# Editing a nanobody against a DUF503 protein

The target was a DUF503 domain-containing protein from Bacillota, or possibly one domain of it. Its binding site combined a helical face, running from K67 to Y80, with a strand from Q84 to E91 and nearby loop residues such as E13 and P82.

Target sequence: MFIYLLEVELLLEDCYSLKDKRRIIRSILDYARNQLKISSCEISNHDTYNLTRLGFVTISNQRNLAKDMLEQWLERIISYYPVQLQHYIIEER

Starting nanobody: QVQLVESGGGLVQAGGSLRLSCAASGYTDLIYSVGWFRQAPGKEREGVAAMRLKDGRTLYADSVKGRFTISRDKGKNTVYLQMDSLKPEDTATYYCAALLKLSPSYGTLQWGQGTQVTVSS

Modelled complex:
């Protein structure tokens, strides 16, 4: 059994309120949950309207499948959403 | 450190083609994937195409599927964006960005300076 964690720190472009932040983050987290079937949440920076840290976790019987899913999700986040990746962490748990 | 230099932008008529290049230098072994992004004045930056270098897997925005092709030159650390059937709506500054793996578990995104593409009617 292989468990992988992806953490991303994102600067939200053109985001000037917690309402705008919540909309963007909800879209990202809902896609992960509903389309990719992975666990997701905002980890920190809840009170900062243009910065967020998000976490994603998946499990597989095959190490490369779990890691590849999260790497593909990372590439989709930075391509499809109005965010600037500050850094990411990807780890086996 | 990694440096990215875009080239190949310019003015072209609608229906025409351009080929953008993203030349990488420095510690290029750190590069995990390369992507193309674009931003028009007054609009949000959007992803256009990306390639994972280890296996060539690609991702395209719906707005450019069938018209744009991302590719690489294995020997030159260069990634290309072939843009065909260009439309005025494709007018933007185009950026390449490299997703870097700085350690087994940590990384960041490195940006180029951008190249202008203008598509006239």
């Amino acid at each position: 059994m292989f468990i992988y964690l992806l953490e991303v720190e994102l600067l939200l472009e053109d985001c000037y309120s917690l309402k705008d932040k919540r909309r963007i983050i909800r879209s990202i987290l809902d896609y992960a949950r509903n389309q990719l079937k992975i666990s997701s949440c905002e980890i920190s920076n809840h009170d900062t309207y243009n910065l967020t840290r998000l976490g994603f976790v998946t499990i597989s019987n095959q190490r490369n499948l779990a890691k590849d899913m999260l790497e593909q999700w990372l590439e989709r986040i930075i391509s499809y959403y109005p965010v600037q990746l500050q850094h990411y962490i990807i780890e086996e748990r | 450190q990694v440096q990215l230099v875009e080239s190949g932008g310019g003015l072209v008529q609608a229906g025409g083609s351009l080929r953008l290049s993203c030349a990488a230098s420095g510690y290029t072994d750190l590069i995990y994937s390369v992507g193309w992004f674009r931003q028009a004045p007054g609009k949000e930056r959007e992803g256009v195409a990306a390639m994972r270098l280890k296996d060539g897997r690609t991702l395209y925005a719906d707005s450019v599927k069938g018209r744009f092709t991302i590719s690489r030159d294995k020997g030159k650390n260069t990634v290309y964006l072939q843009m065909d059937s260009l439309k005025p709506e494709d007018t933007a500054t185009y950026y390449c960005a490299a997703l870097l793996k700085l350690s087994p578990s940590y990384g960041t995104l490195q940006w180029g300076q951008g190249t202008q593409v203008t598509v006239s009617s």

All structures and outcomes here were computed, and none was confirmed by experiment. Residues are numbered sequentially along each chain, without an antibody numbering scheme.

At the start, the nanobody's CDR3 ran along the target strand, making backbone hydrogen bonds, while CDR1, CDR2 and framework F37 met the helical face. Each variant was compared with the parent sequence, the best design up to that point. Edited positions always belong to the binder.

## Y32A, S33G and Y106L

In CDR1, Y32 hydrogen-bonded to the target's E71 and S33 grazed E75. In CDR3, Y106 rested against target H87. The predicted verdict on these edits was reduced binding. The variant could not be placed reliably on the target. Removing two aromatic rings may have cost too much contact, though no single edit could be blamed.

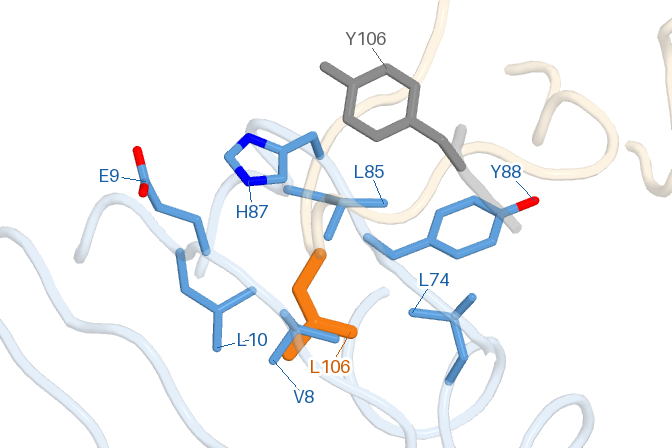
Y106L overlaid on the parent's pose near target L74, H87 and Y88, with the old side chain gray, the new one orange and target residues blue. Each close-up shows one of several predicted models, with close polar atoms joined by dashes; the discussion ignores those that don't recur across predictions.

## Y32N, L99Y and L100W

Besides Y32 at target E71, these edits replaced two CDR3 leucines: L99 lay against target L74 and Y88, and L100 made a backbone hydrogen bond to Y88. The modelled association with the target seemed to deteriorate. No dependable pose emerged. Two bulky rings might have crowded the loop where it met the strand.

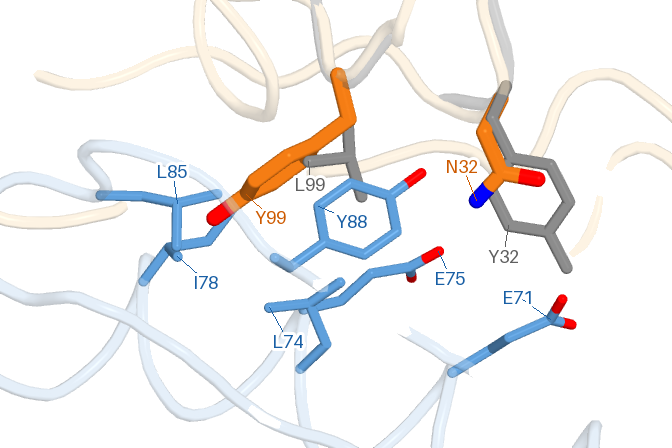
L99Y and Y32N overlaid on the parent's pose, with target E71, L74, I78 and Y88.

## S33Y, K101Y and Y106F

S33 only brushed target E75, CDR3's K101 sat near the like-charged target K67, and Y106 leaned on H87. With these edits, predicted binding went down. The binder's position was uncertain, so there were no new contacts to interpret. Removing a possible charge repulsion was not enough in this combination.

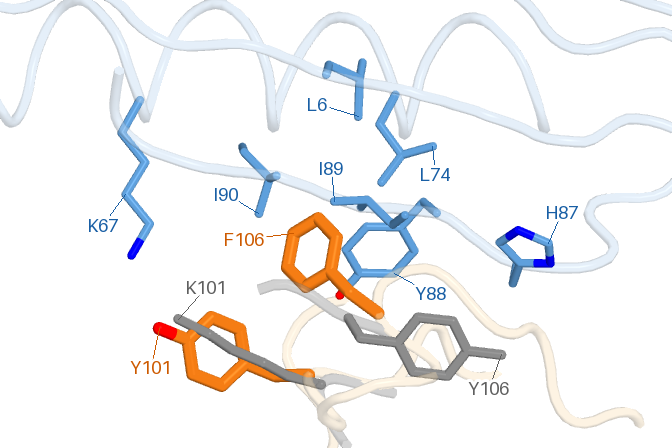
Y106F and K101Y overlaid on the parent's pose, with target K67, H87 and Y88.

## S33Y, R57S and Y106S

Here S33, at the edge of target E75, and Y106, against H87, were changed along with CDR2's R57, which hydrogen-bonded to target Q72. The computed verdict was improved binding, and this variant became the parent sequence.

Y33 lay across target E75 and I78 and hydrogen-bonded to S79 and the E75 backbone. S57 had no consistent partner, while S106 met I89. Elsewhere, binder R52 exchanged a salt bridge with D68 for one with E75, and framework Q39 and E44 reached target D14 and R23. Binder Y32 no longer rested on E71, and L100 lost its bond to Y88.

Tyrosine plausibly suited the helix by offering both a broad ring and a hydroxyl. However, S33Y had also been in the previous variant, so the accompanying edits evidently mattered.

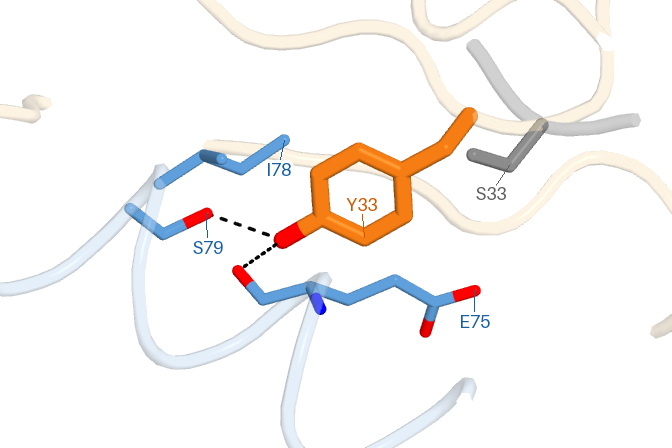
S33Y with target E75, I78 and S79.

## S105Y

S105 in CDR3 paired backbone to backbone with target I90. With S105Y, the predicted association seemed to weaken. No trustworthy pose was found. Tyrosine has the same backbone groups as serine, so its bulk may have disturbed the loop's fit along the strand.

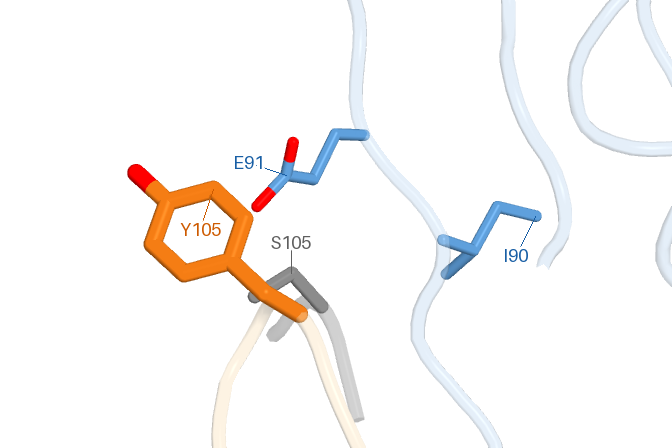
S105Y with target I90 and E91.

## Y32N, K101W and S105G

In the current parent, Y32 hydrogen-bonded to target Y88, K101 formed a salt bridge with E71, and S105 paired with I90. Expected binding went down with these edits. The variant had no well-defined placement. Losing the salt bridge or loosening the loop with glycine could each have contributed.

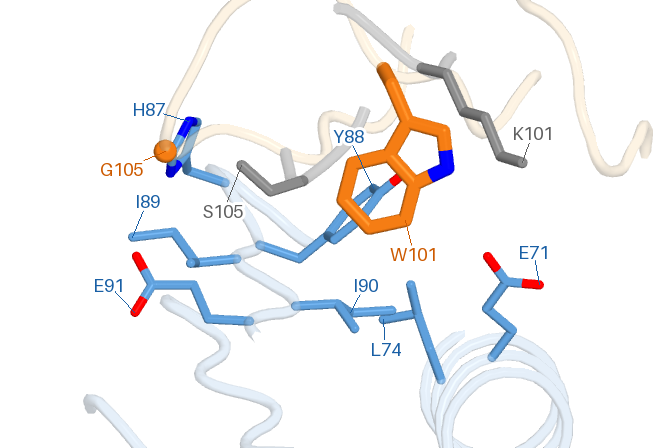
K101W and S105G overlaid on the parent's pose, with target E71, Y88 and I90.

## A50Y and G107W

A50 in CDR2 lightly touched target S79, and G107 in CDR3 paired with the backbone of Y88. The predicted verdict was greatly reduced binding. The complex could not be modelled with confidence. Both edits put large rings where very small residues had approached the target, so crowding was a likely cause.

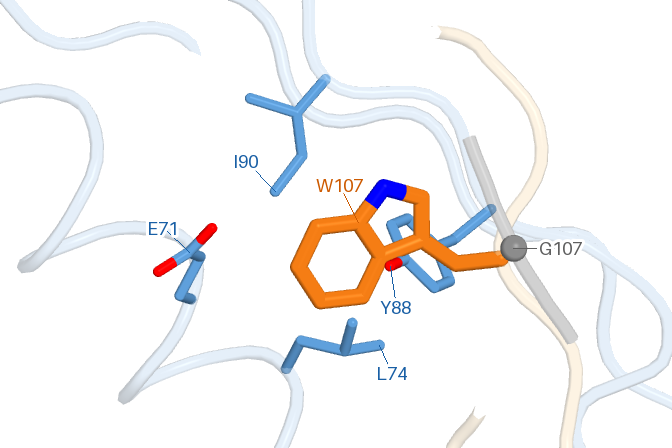
G107W overlaid on the parent's pose, with target E71, L74, Y88 and I90.

## L30I and Y32I

In CDR1, L30 had no lasting target contact, while Y32 hydrogen-bonded to target Y88. With the two isoleucines, the modelled association seemed to improve, and both were carried forward.

I30 remained out of contact and I32 just reached Y88. Binder K54 gained a salt bridge with target D68, while K101 lost its bridge with E71. These contacts did not clearly explain the gain, and neither edit was tested alone.

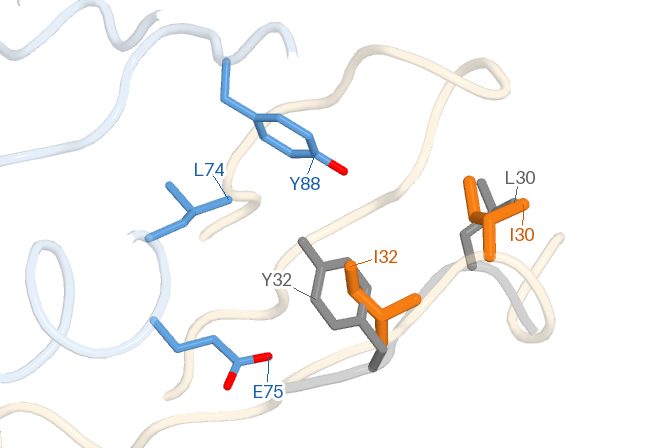
Y32I and L30I with target L74, E75 and Y88.

## L59I

L59 in CDR2 rested against target Y80. With L59I, computed binding went down.

I59 only skimmed E75 and Y80. Binder Y33 shifted toward Q72, losing its contact with I78 and its hydrogen bonds to S79 and the E75 backbone. New contacts from binder I32 and A50 did not compensate. Isoleucine branches closer to the backbone than leucine, and that shape probably fitted Y80 less well.

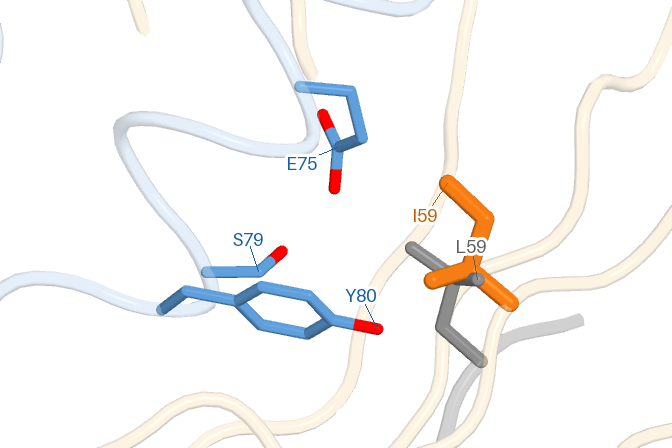
L59I with target E75, S79 and Y80.

## L109Q

L109 in CDR3 lay against target L85. The predicted verdict on L109Q was greatly improved binding, and the edit joined the parent sequence.

Q109 kept the contact with L85 and added a hydrogen bond to its backbone. Exposed backbone groups on a strand need polar partners, which glutamine's amide can supply and leucine's side chain cannot. This likely outweighed the loss of binder Y33's bond to the E75 backbone and K54's salt bridge with D68.

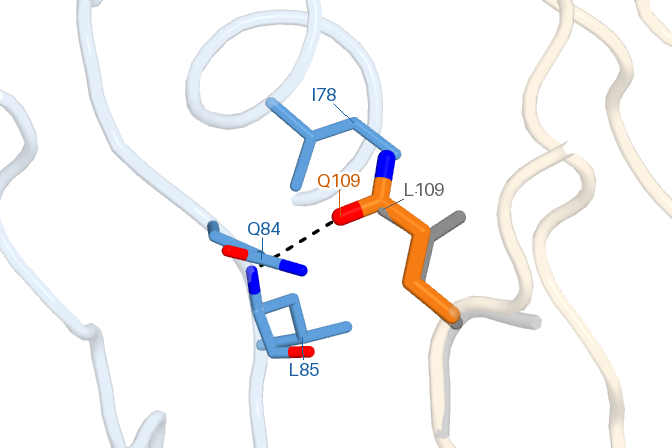
L109Q with target I78, Q84 and L85.

## L59F and L100R

L59 sat against target Y80, while L100 made only slight contact with Y88. With these edits, the predicted association seemed to deteriorate sharply. No reliable pose was obtained. The result was consistent with Y80 preferring leucine's shape, but the new charge at 100 could equally have been responsible.

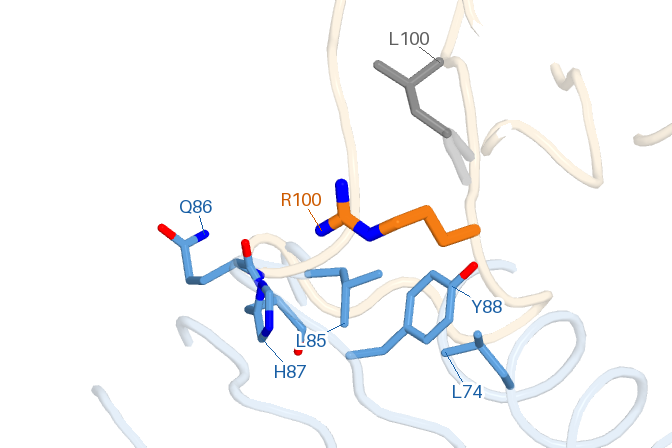
L100R overlaid on the parent's pose, with target L85, Q86, H87 and Y88.

## I32Y, K101R and S106D

I32 brushed target Y88, K101 was again near K67, and S106 lightly touched H87, Y88 and I89. Modelled binding fell steeply with these edits.

R101 formed a salt bridge with E71, and D106 hydrogen-bonded to H87 while resting against it and I89. Y32 made glancing contacts with the helix and Y88, and binder R52 lost its close packing with E75. The contacts did not account for so large a drop, a reminder that added polar bonds need not make a better interface.

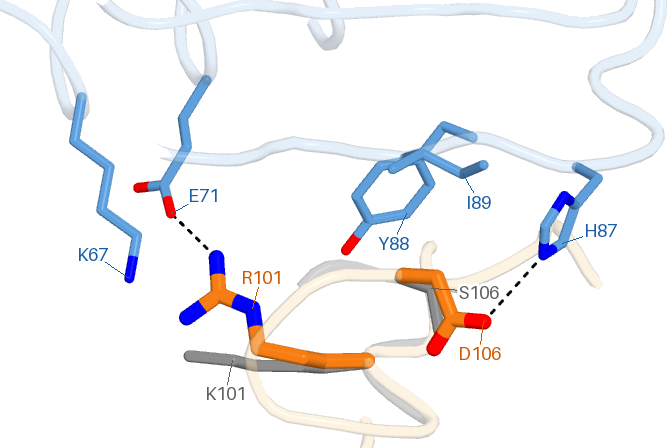
K101R and S106D with target K67, E71, H87 and I89.

## R52T and S106K

R52 in CDR2 stretched across target Q72 and E75 and formed a salt bridge with E75. S106 sat loosely beside the strand. The computed verdict was much reduced binding.

T52 kept only a hydrogen bond to E75, K106 grazed Y88 and I89, and binder Y33 regained its bond to the E75 backbone. Threonine lacks arginine's reach and charge, which may explain the loss, although S106K could have contributed.

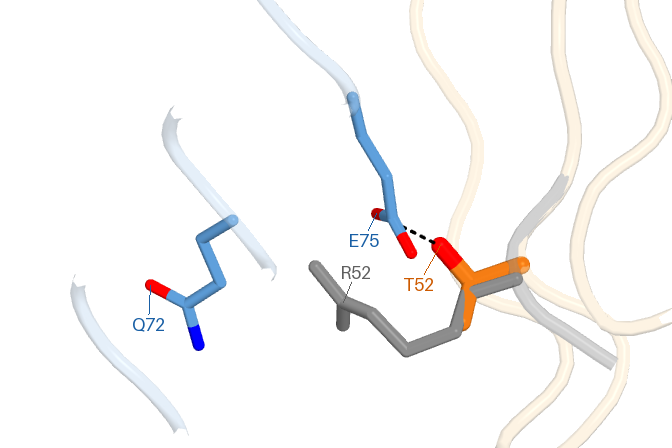
R52T with target Q72 and E75.

## Y33Q

Y33 covered target E75 and I78 and hydrogen-bonded to S79. With Y33Q, the predicted association seemed to weaken.

Q33 preserved the E75 contact and the bond to S79 but no longer met I78. This single edit suggested that the ring's hydrophobic contact with I78 mattered.

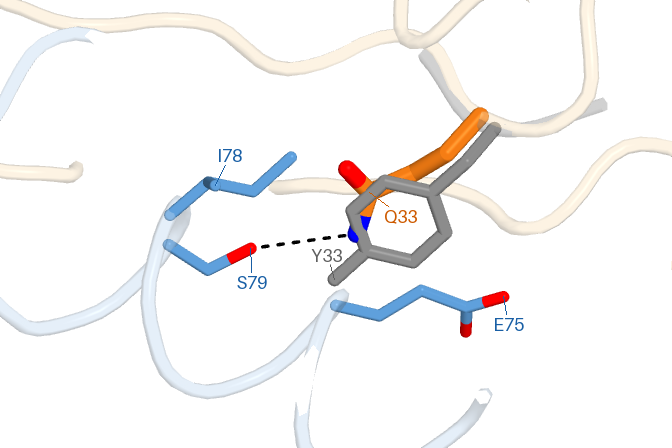
Y33Q with target E75, I78 and S79.

## Y33K

The same tyrosine, spanning target E75, I78 and S79, was next replaced by lysine. Expected binding went down sharply.

K33 lay against E75 and formed a salt bridge with it, but lost both I78 and S79. Binder R52 also stopped packing closely with E75, perhaps because the two positive side chains competed. The salt bridge apparently could not replace the ring and hydroxyl.

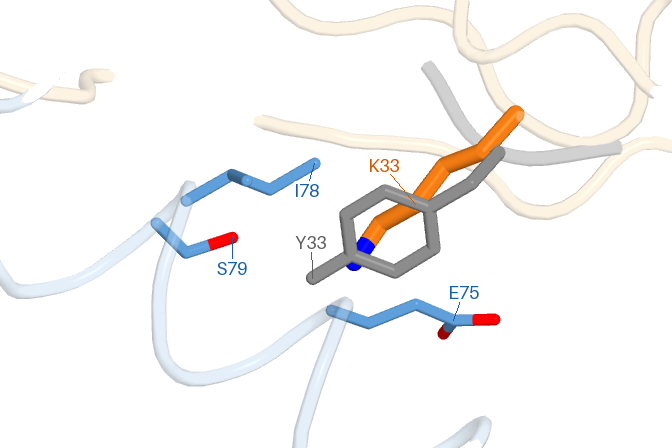
Y33K with target E75, I78 and S79.

## L99G

L99 in CDR3 nestled among target L74, I78 and Y88, between helix and strand. The predicted verdict on L99G was greatly reduced binding. The variant found no convincing pose. Glycine probably left this hydrophobic patch unfilled and made the loop more flexible. The earlier variant containing L99Y had also lost, consistent with a preference for leucine's size.

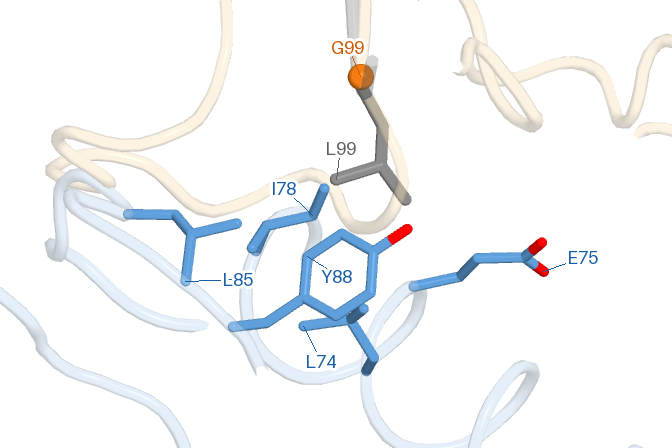
L99G overlaid on the parent's pose, with target L74, I78 and Y88.

## The resulting design

The best design carried L30I, Y32I, S33Y, R57S, Y106S and L109Q. Its interface was modelled with confidence, and it was predicted to bind far better than the starting nanobody.

Final sequence: QVQLVESGGGLVQAGGSLRLSCAASGYTDIIIYVGWFRQAPGKEREGVAAMRLKDGSTLYADSVKGRFTISRDKGKNTVYLQMDSLKPEDTATYYCAALLKLSPSSGTQQWGQGTQVTVSS

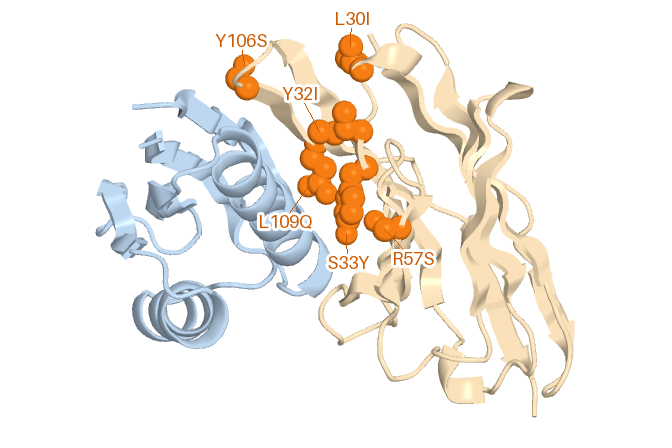
The whole final complex, with the target pale blue, the binder pale orange and side chains differing from the start as orange spheres.

## What this target wants from a binder

On the helical face, the predictions favored tyrosine at binder position 33, covering target I78 and bonding to S79. They also favored leucine at 99 for the L74, I78 and Y88 patch, and leucine at 59 against Y80. Arginine at 52 appeared to suit E75, though it was never changed alone. Framework F37 against I78 and R45 paired with E13 persisted but were not tested.

Along the strand, the predictions favored backbone hydrogen bonds, with binder S105 and G107 pairing with target I90 and Y88, T108 bonding to Q86, and glutamine at 109 reaching the L85 backbone. They argued against a bulky ring at 105 and, from a combined edit only, at 50 or 107. They also disfavored stripping the side chain from 99, or trading the ring at 33 for a charge.